The target is an archease domain-containing protein from Atribacterota.

Target sequence: MKSYEVLSHTADIGIVAWGKSLEEVFAHSAQGLFYLIAENPCYNLTFETTVAVDGNDYEDLLVTWLNELLYLFDVEQVFLCEFEIKEIGQYFIKARVRGELFNSTKYPLKHSVKACTYYEARVEEQKPDLWRAQFYLDI

Starting minibinder: MSRLGILEEMQGLVAEAHERARAIHSVLMENRSGFDREEKHRIFSAILDVAGSLAELGEILEALKEQ

Structure prediction before any mutation:
Amino acid sequence: MKSYEVLSHTADIGIVAWGKSLEEVFAHSAQGLFYLIAENPCYNLTFETTVAVDGNDYEDLLVTWLNELLYLFDVEQVFLCEFEIKEIGQYFIKARVRGELFNSTKYPLKHSVKACTYYEARVEEQKPDLWRAQFYLDI
Amino acid sequence: MSRLGILEEMQGLVAEAHERARAIHSVLMENRSGFDREEKHRIFSAILDVAGSLAELGEILEALKEQ
């Protein structure tokens, strides 16, 4: 007879994003991430910076891209609202991102997202002009 | 020291910790080629954990000032 048992519980949330291009699906993935973080109407975009990252394949690029945005949210304490992809290719992205100071009193957190993980991460062109990105977030 | 003074002192310390996390992140990102994917992920994930905890603490302290 067992003296104890560990109960399993999953706290991950998965997102699927679509776009007509690789640029658009990466931008929509970022929008989906911040939608999970909070509902911010983004009235006053006073923060702007450039994000440039690379990876070994598109899945690694996606995870690295999203984690860099989470890093900005945590360190700069900004909610990111706009994601303008300037360059994207194999396997790099350069984007201008814009947002505002995050005020959780005014716009409460929906989820405390810790990281984007590699679990079942996928970036694929399903057909011409239809890209799909899938990723999971550790909550 | 007053309650507000205490909260402001803790906020200052949180800001200093954010600067250290930012410095570590910068070193990693400027030297990515020195690490394989698993090593980068382990370090970056730990940086994110630190940054997220500091952000949460900052939010708690700000909320307490508004009470």

Nothing here has been measured: every structure and every effect on binding comes from a computational prediction.

Is it true that the binder change Glu59Met would impair recognition of the target? Not true; predicted recognition stays steady. Glu59, on the binder's second helix, hydrogen bonds to the target's Ser104. Methionine gives up that bond and rests against the target's Leu109, so a polar contact seems to be traded for a nonpolar one of similar worth. The starting design remains the parent, meaning the best design so far, from which the next variant is made.

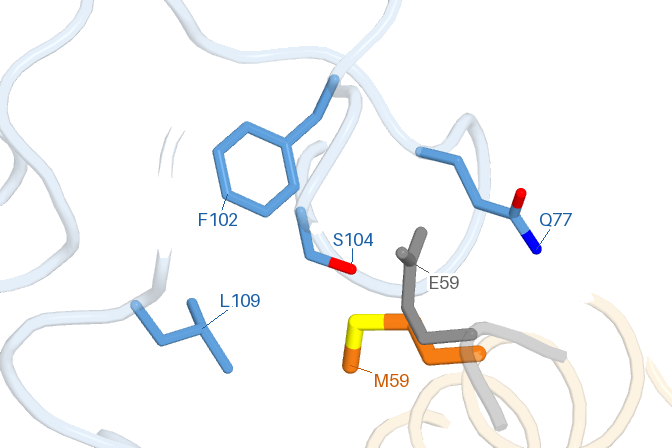
Glu59Met, with the old side chain in gray, the new one in orange, and the target's Gln77, Phe102, Ser104 and Leu109 in blue. These views use one predicted model apiece and draw its polar contacts as dashes; a bond that most other predictions lack is treated as absent in the text.

Is His41Phe/Phe44Met harmful or helpful to the complex? Helpful, according to the prediction. Both positions lie on the second helix. His41 lies against the target's Tyr118, and phenylalanine keeps that contact while also reaching Thr117. At binder position 44, methionine meets the target's Asn67 and Tyr71 just as phenylalanine does. A larger, less polar ring may cover the target's loop better, or flexible methionine may settle more easily against its helix, but the changes come together and neither can claim the credit alone. Both are carried forward in the new parent.

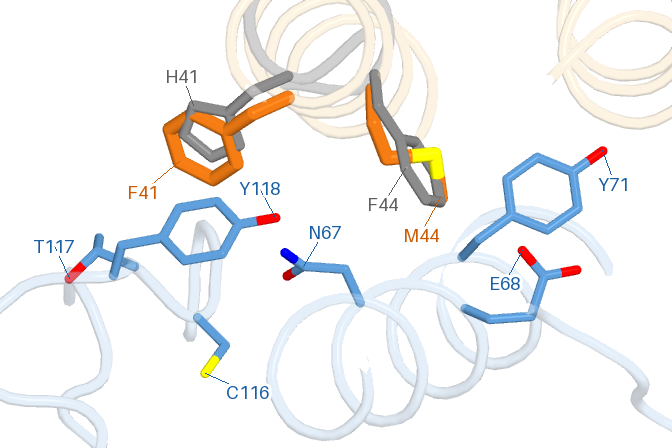
His41Phe/Phe44Met beside the target's Asn67, Tyr71, Thr117 and Tyr118.

Would His18Asn be a step backward for this binder? No, it is predicted to be a large step forward. His18, on the first helix, hydrogen bonds to the target's Gln77. Asparagine instead bonds to the backbone of the target's Val75 and nestles against that residue. Its compact amide plausibly has a suitable reach for the main chain, which moves less than a glutamine side chain and so makes a steadier partner. This variant becomes the parent.

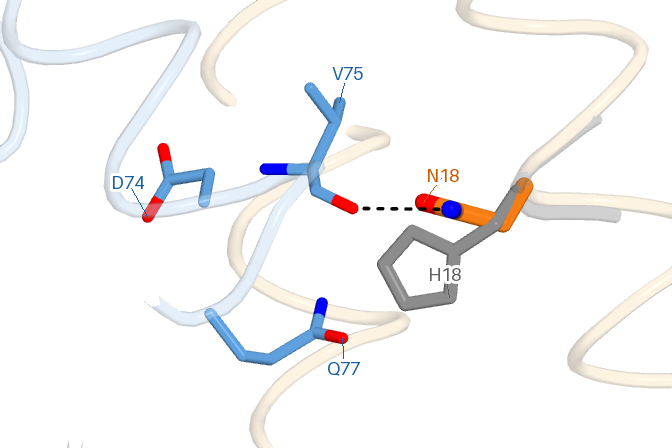
His18Asn with the target's Asp74, Val75 and Gln77.

How should we rate His25Arg for affinity: positive, negative or null? Strongly negative, as computed. On the first helix, His25 hydrogen bonds to the target's Glu68 and leans on its Tyr71. Arginine keeps the Tyr71 contact and forms a salt bridge with Glu68, while the binder's Arg37 and Lys40 gain bridges to the target's Asp57 and Asp60. That sounds attractive, but the binder's Asn18 loses its backbone hydrogen bond. Making room for the longer side chain may shift the binder at a cost that the new charge pairs cannot repay. The parent keeps His25.

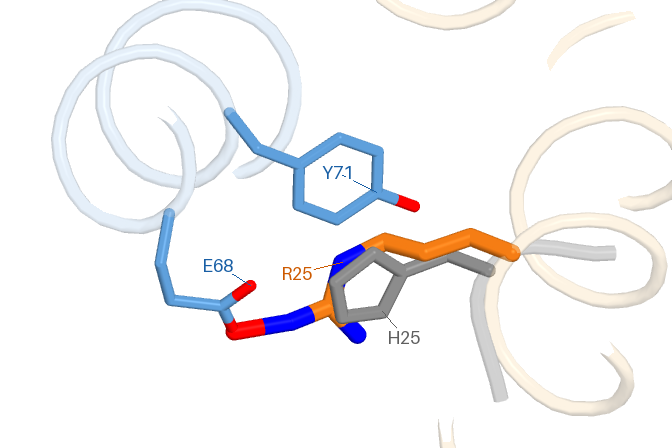
His25Arg next to the target's Glu68 and Tyr71.

Does Ala51Ile represent an improvement in binding? No, the prediction is a severe regression. Ala51, on the second helix, only grazes the target's Asp74 and Val75. Isoleucine presses against the target's Tyr71 and Asp74. Elsewhere, the binder's Arg32 adds packing with the target's Asp54, and its Lys40 pairs with the target's Asp60, but Asn18 again loses its hydrogen bond. The branched side chain probably acts as a wedge where alanine lets the two proteins sit close. Alanine stays.

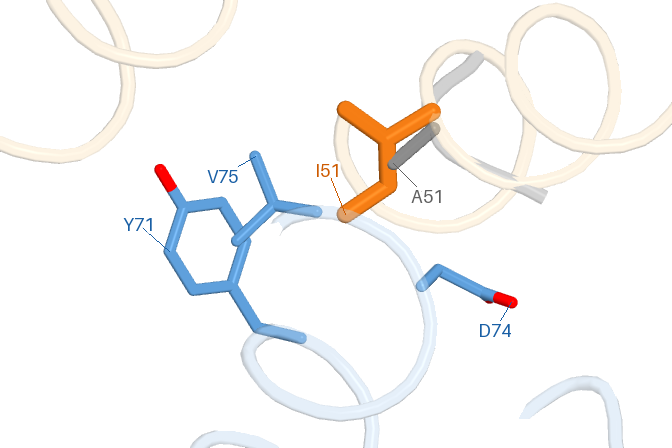
Ala51Ile facing the target's Tyr71, Asp74 and Val75.

Is binding enhanced by Glu59Lys? No, modelled binding is essentially unaltered. The glutamate's hydrogen bond to the target's Ser104 disappears, and lysine merely brushes that serine and the target's Phe102. With acidic, nonpolar and basic side chains all faring alike, we can infer that binder position 59 contributes little. The parent is unchanged.

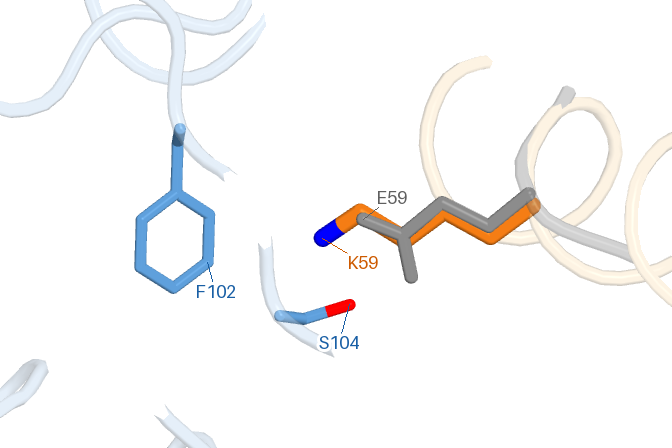
Glu59Lys near the target's Phe102 and Ser104.

Suppose someone claims that Ala51Asn/Gly52Leu would impair recognition. Is that true? True, and the predicted impairment is large. In the parent, these small neighbours on the second helix hardly reach the target. Asn51 now sits against the target's Val75, while Leu52 only skims its Asp74, Ser112 and Lys114. The binder loses the hydrogen bonds made by Asn18 and Glu59. Crowding at position 51 would fit what we saw with isoleucine, although the leucine may share the blame. Neither change is kept.

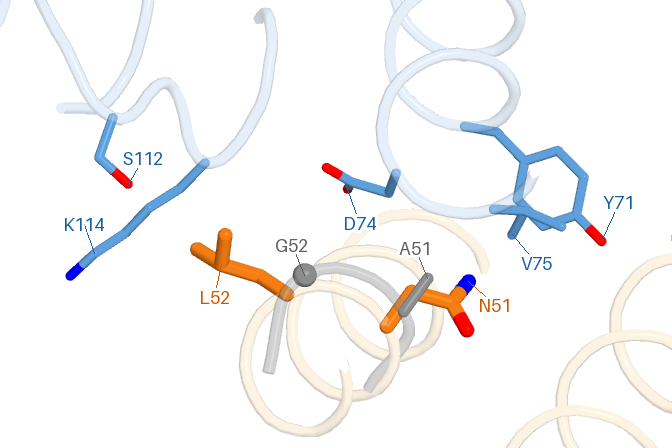
Ala51Asn/Gly52Leu with the target's Tyr71, Asp74, Val75, Ser112 and Lys114.

Does Ile47Val/Leu48Ile help the complex or harm it? It is expected to harm it. In the middle of the second helix, Val47 preserves Ile47's contact with the target's Tyr71. Leu48 fits among the target's Asn67, Leu70, Tyr71 and Ala115, and isoleucine holds all of these except Ala115. The binder's Ala51 also settles against the target's Val75. Both new side chains branch close to the backbone, so they may fill this patch less fully, and valine is also less at home in a helix. Their effects cannot be separated here, and the parent stands.

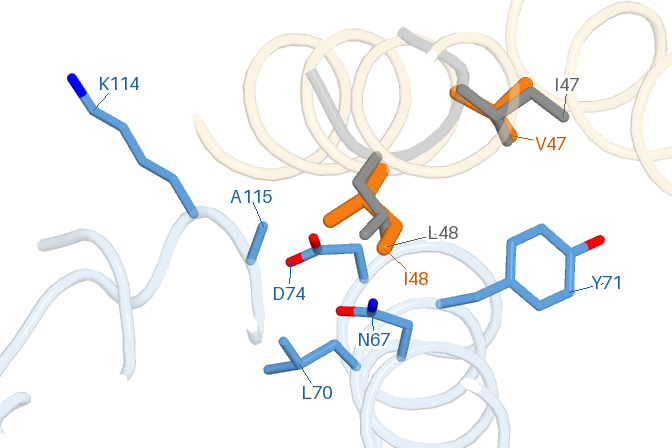
Ile47Val/Leu48Ile against the target's Asn67, Leu70, Tyr71 and Ala115.

Would His25Arg/Phe41Leu set this binder back? Yes, predicted binding worsens sharply. Arg25 again replaces the hydrogen bond to the target's Glu68 with a salt bridge, and Leu41 touches the target's Thr117 and Tyr118 as phenylalanine does. The binder's Lys40 gains its bridge to the target's Asp60, but its Arg37 leaves that aspartate and its Asn18 loses the backbone bond. Since His25Arg is very damaging by itself, we learn little about leucine at position 41. Both changes are dropped.

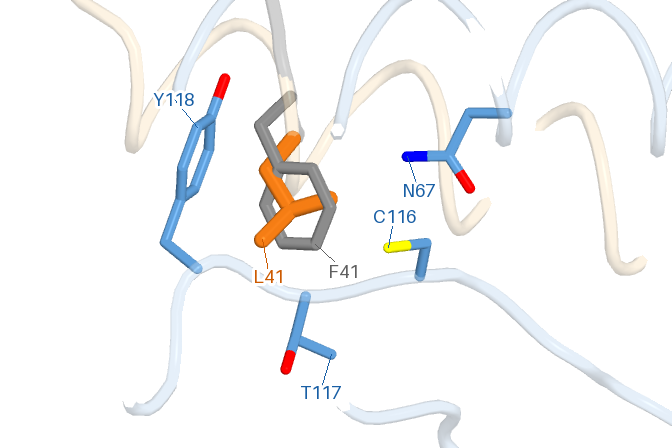
The Phe41Leu change beside the target's Asn67, Cys116, Thr117 and Tyr118.

Is Arg22Phe positive, negative or null for affinity? Negative by a wide margin, in the prediction. Arg22, on the first helix, does double duty, lying along the target's Val75 and forming a salt bridge with its Glu76. Phenylalanine offers a nonpolar surface but no charge, which may be the trouble. The variant cannot be placed reliably on the target, however, so we have no new contacts to inspect. The parent retains arginine.

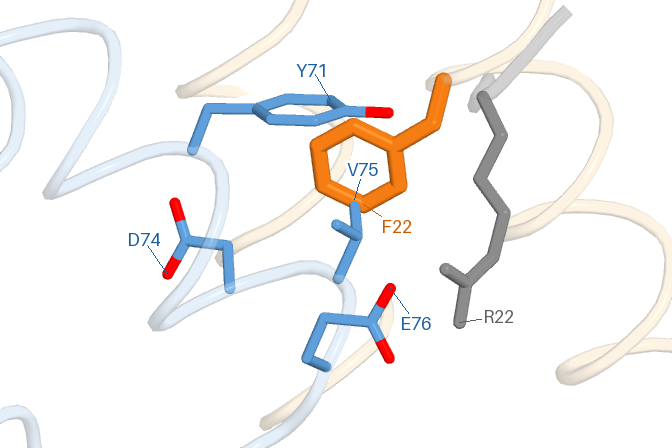
Arg22Phe laid onto the parent's pose, with the target's Tyr71, Asp74, Val75 and Glu76.

Is Ala55Arg an improvement in binding to the target? Yes, a predicted improvement. In the parent, Ala55 on the second helix makes only glancing contact with the target's Asp74 and Gln77. Arginine extends across the target's Phe73, Asp74 and Gln77 and forms a salt bridge with the aspartate. There appears to be room here for a long side chain whose stem supplies packing and whose positive tip meets an acid. Arg55 is carried forward in the new parent.

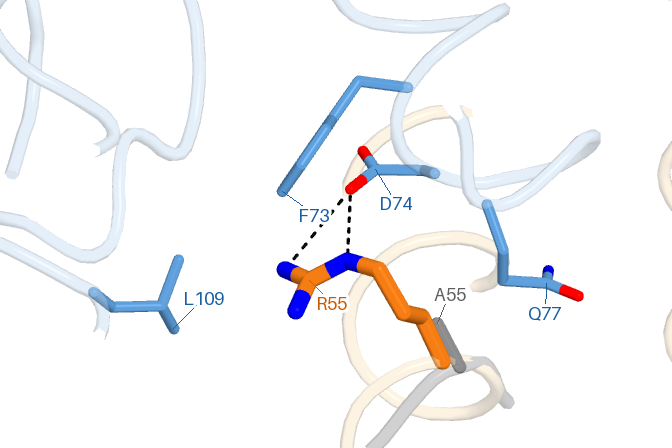
Ala55Arg with the target's Phe73, Asp74, Gln77 and Leu109.

Does Leu48Phe enhance binding? No, computed binding is greatly diminished. Leucine is surrounded by the target's Asn67, Leu70, Tyr71 and Ala115, whereas the phenylalanine variant yields no trustworthy arrangement of the complex. A rigid ring may simply be too large for the space. Together with the earlier variant carrying isoleucine here, this suggests that shape matters as well as nonpolar character. Leucine remains.

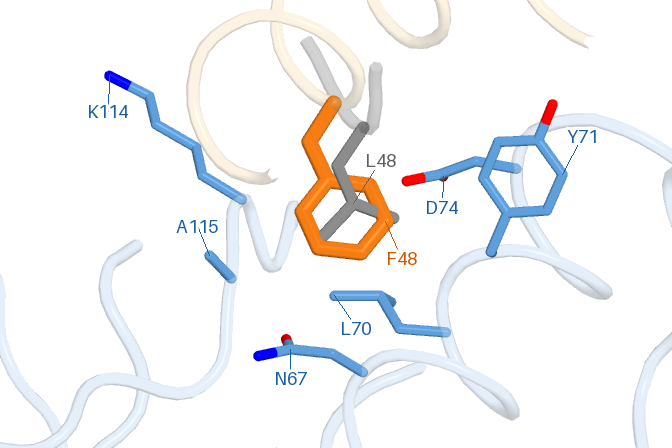
Leu48Phe among the target's Asn67, Leu70, Tyr71 and Ala115.

True or false: would Arg22Glu impair recognition of the target? True; predicted recognition suffers badly. Glutamate still touches the target's Val75, but it puts a negative charge beside the target's Glu76, where arginine makes a salt bridge. One helical turn away, the binder's Asn18 loses both its hydrogen bond and its packing with Val75. Repulsion probably pushes this part of the first helix out of place. The parent keeps Arg22.

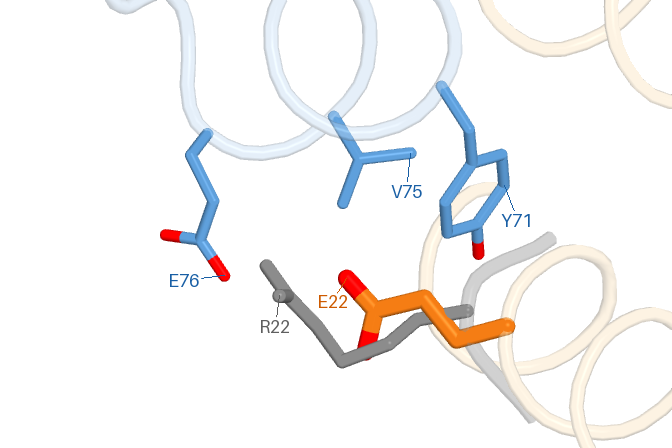
Arg22Glu near the target's Tyr71, Val75 and Glu76.

Is Phe41Asp helpful or harmful to the complex? Very harmful, as modelled. Aspartate stays in touch with the target's Tyr118 but no longer reaches Thr117, and a new hydrogen bond from the binder's His25 to the target's Tyr71 does not make up the difference. A likely reason is that a short, charged group covers less of the loop than a ring does and is costly to pull away from water. Phenylalanine stays.

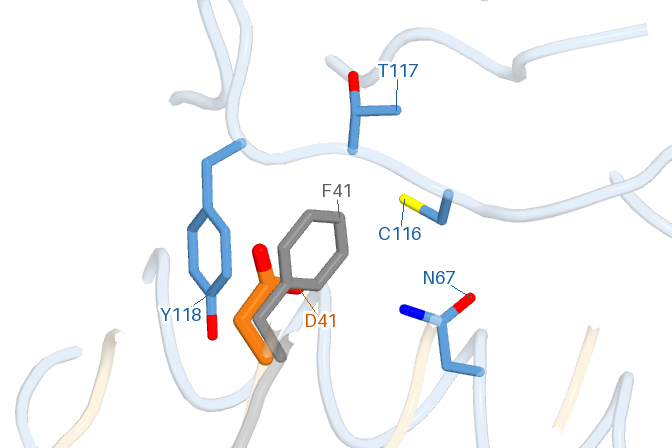
Phe41Asp beside the target's Asn67, Cys116, Thr117 and Tyr118.

Would Arg22Val/His25Val be a step backward? Yes, binding is expected to worsen greatly. Valine can supply neither Arg22's salt bridge to the target's Glu76 nor His25's hydrogen bond to the target's Glu68. The variant's position on the target is too uncertain for us to read its contacts. Presumably the first helix needs its polar anchors, though we cannot tell how much each loss matters. The parent is retained.

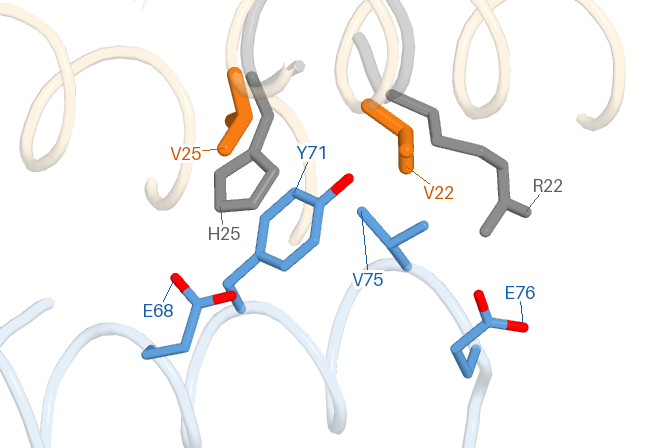
Arg22Val/His25Val laid onto the parent's pose, with the target's Glu68, Tyr71, Val75 and Glu76.

Would you call Arg37Ile/Met44Tyr positive, negative or null for affinity? Negative, going by the prediction. Early in the second helix, Ile37 keeps arginine's contacts with the target's Asp60 and Tyr118 and adds its Asn56. Tyr44 still meets the target's Asn67 and hydrogen bonds to the side chain and backbone of its Glu68, but gives up methionine's contact with Tyr71. The binder's Lys40 also bridges to the target's Asp60. With so much gained, the contacts do not readily explain the result, though leaving Tyr71 may play a part. Neither change goes forward.

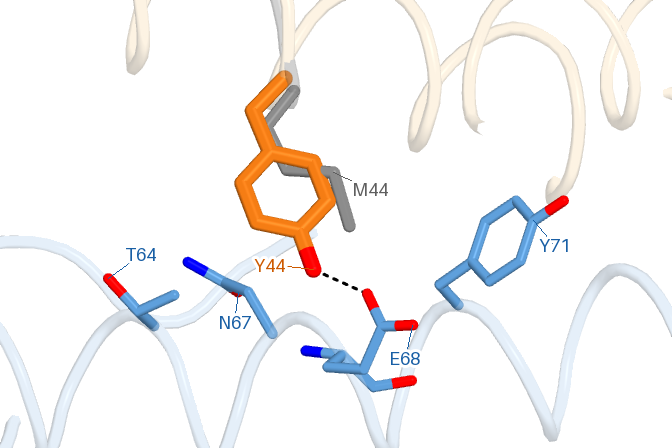
The Met44Tyr change with the target's Thr64, Asn67, Glu68 and Tyr71.

Does Ala21Val improve binding to the target? No; predicted binding is neither better nor worse. Ala21, on the first helix, is only just within reach of the target's Tyr71. Valine adds an equally faint touch on the target's Val75, apparently too little to help or to crowd anything. The parent stays as it is.

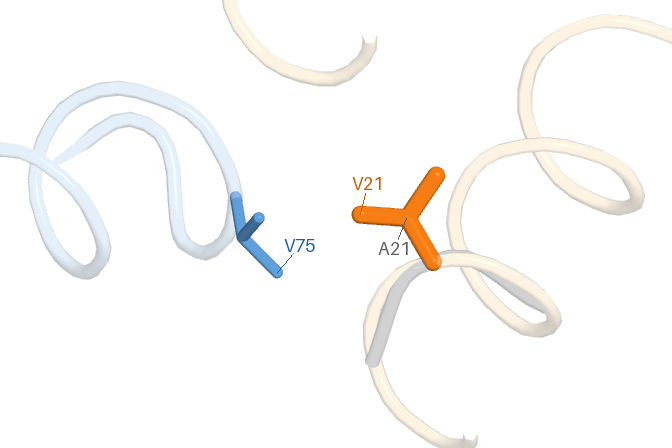
Ala21Val near the target's Val75.

Is binding enhanced by Ala51Lys/Arg55Gly? No, it is predicted to be much diminished. Lys51 presses on the target's Asp74 and Val75, which alanine only grazes, but forms no salt bridge. Gly55 has no lasting contact with the target, so arginine's packing and its bridge to Asp74 are gone. The binder's Asn18 also lets go of the target's Val75. Crowding at position 51, the missing arginine and glycine's tendency to loosen a helix could all contribute. The variant is set aside.

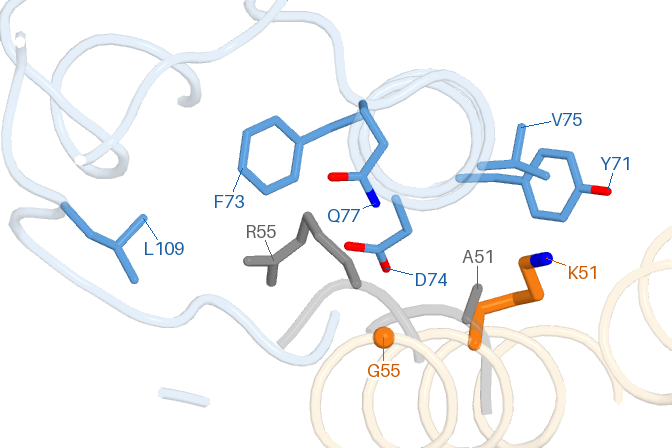
Ala51Lys/Arg55Gly with the target's Phe73, Asp74, Val75 and Gln77.

The best design overall is therefore His18Asn/His41Phe/Phe44Met/Ala55Arg. It is predicted to bind far better than the starting design, and its interface is modelled with confidence.

Final sequence: MSRLGILEEMQGLVAEANERARAIHSVLMENRSGFDREEKFRIMSAILDVAGSLRELGEILEALKEQ

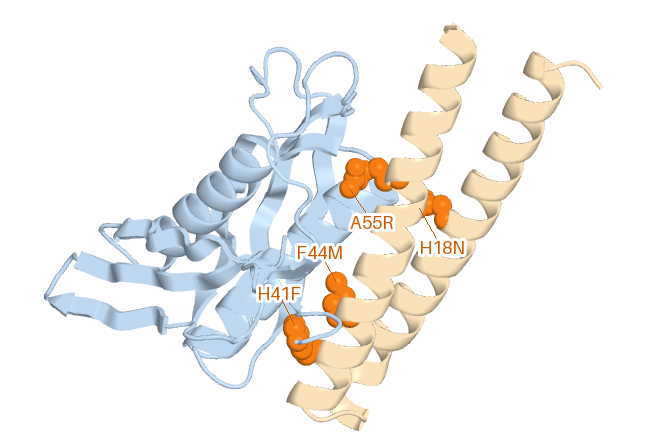
The whole final complex, with the target in pale blue, the binder in pale orange, and the side chains that differ from the start as orange spheres.

So what does this target want from a binder? On the binder's first helix, the predictions favor polar side chains of well-matched length and charge: Asn18 for the backbone of the target's Val75, Arg22 for its Glu76, and His25 for its Glu68 and Tyr71. The binder's Arg32 adds a salt bridge to the target's Asp54, though no variant tests it.

On the second helix, they favor a nonpolar stripe, with Phe41 on the target's Thr117 and Tyr118, and Met44, Ile47 and Leu48 gathered around its Tyr71. Arginines flank the stripe, Arg37 resting on the target's Asp60 and Tyr118 and Arg55 pairing with its Asp74. Binder position 51 does best with small alanine, while positions 21 and 59 tolerate the changes tried.

The predictions argue against giving the binder extra bulk at 51, phenylalanine at 48, arginine at 25, aspartate at 41, or an acidic or nonpolar residue at 22. They also caution against trusting a new salt bridge on sight: every variant that gains one while losing Asn18's bond to the target's backbone is predicted to bind far worse.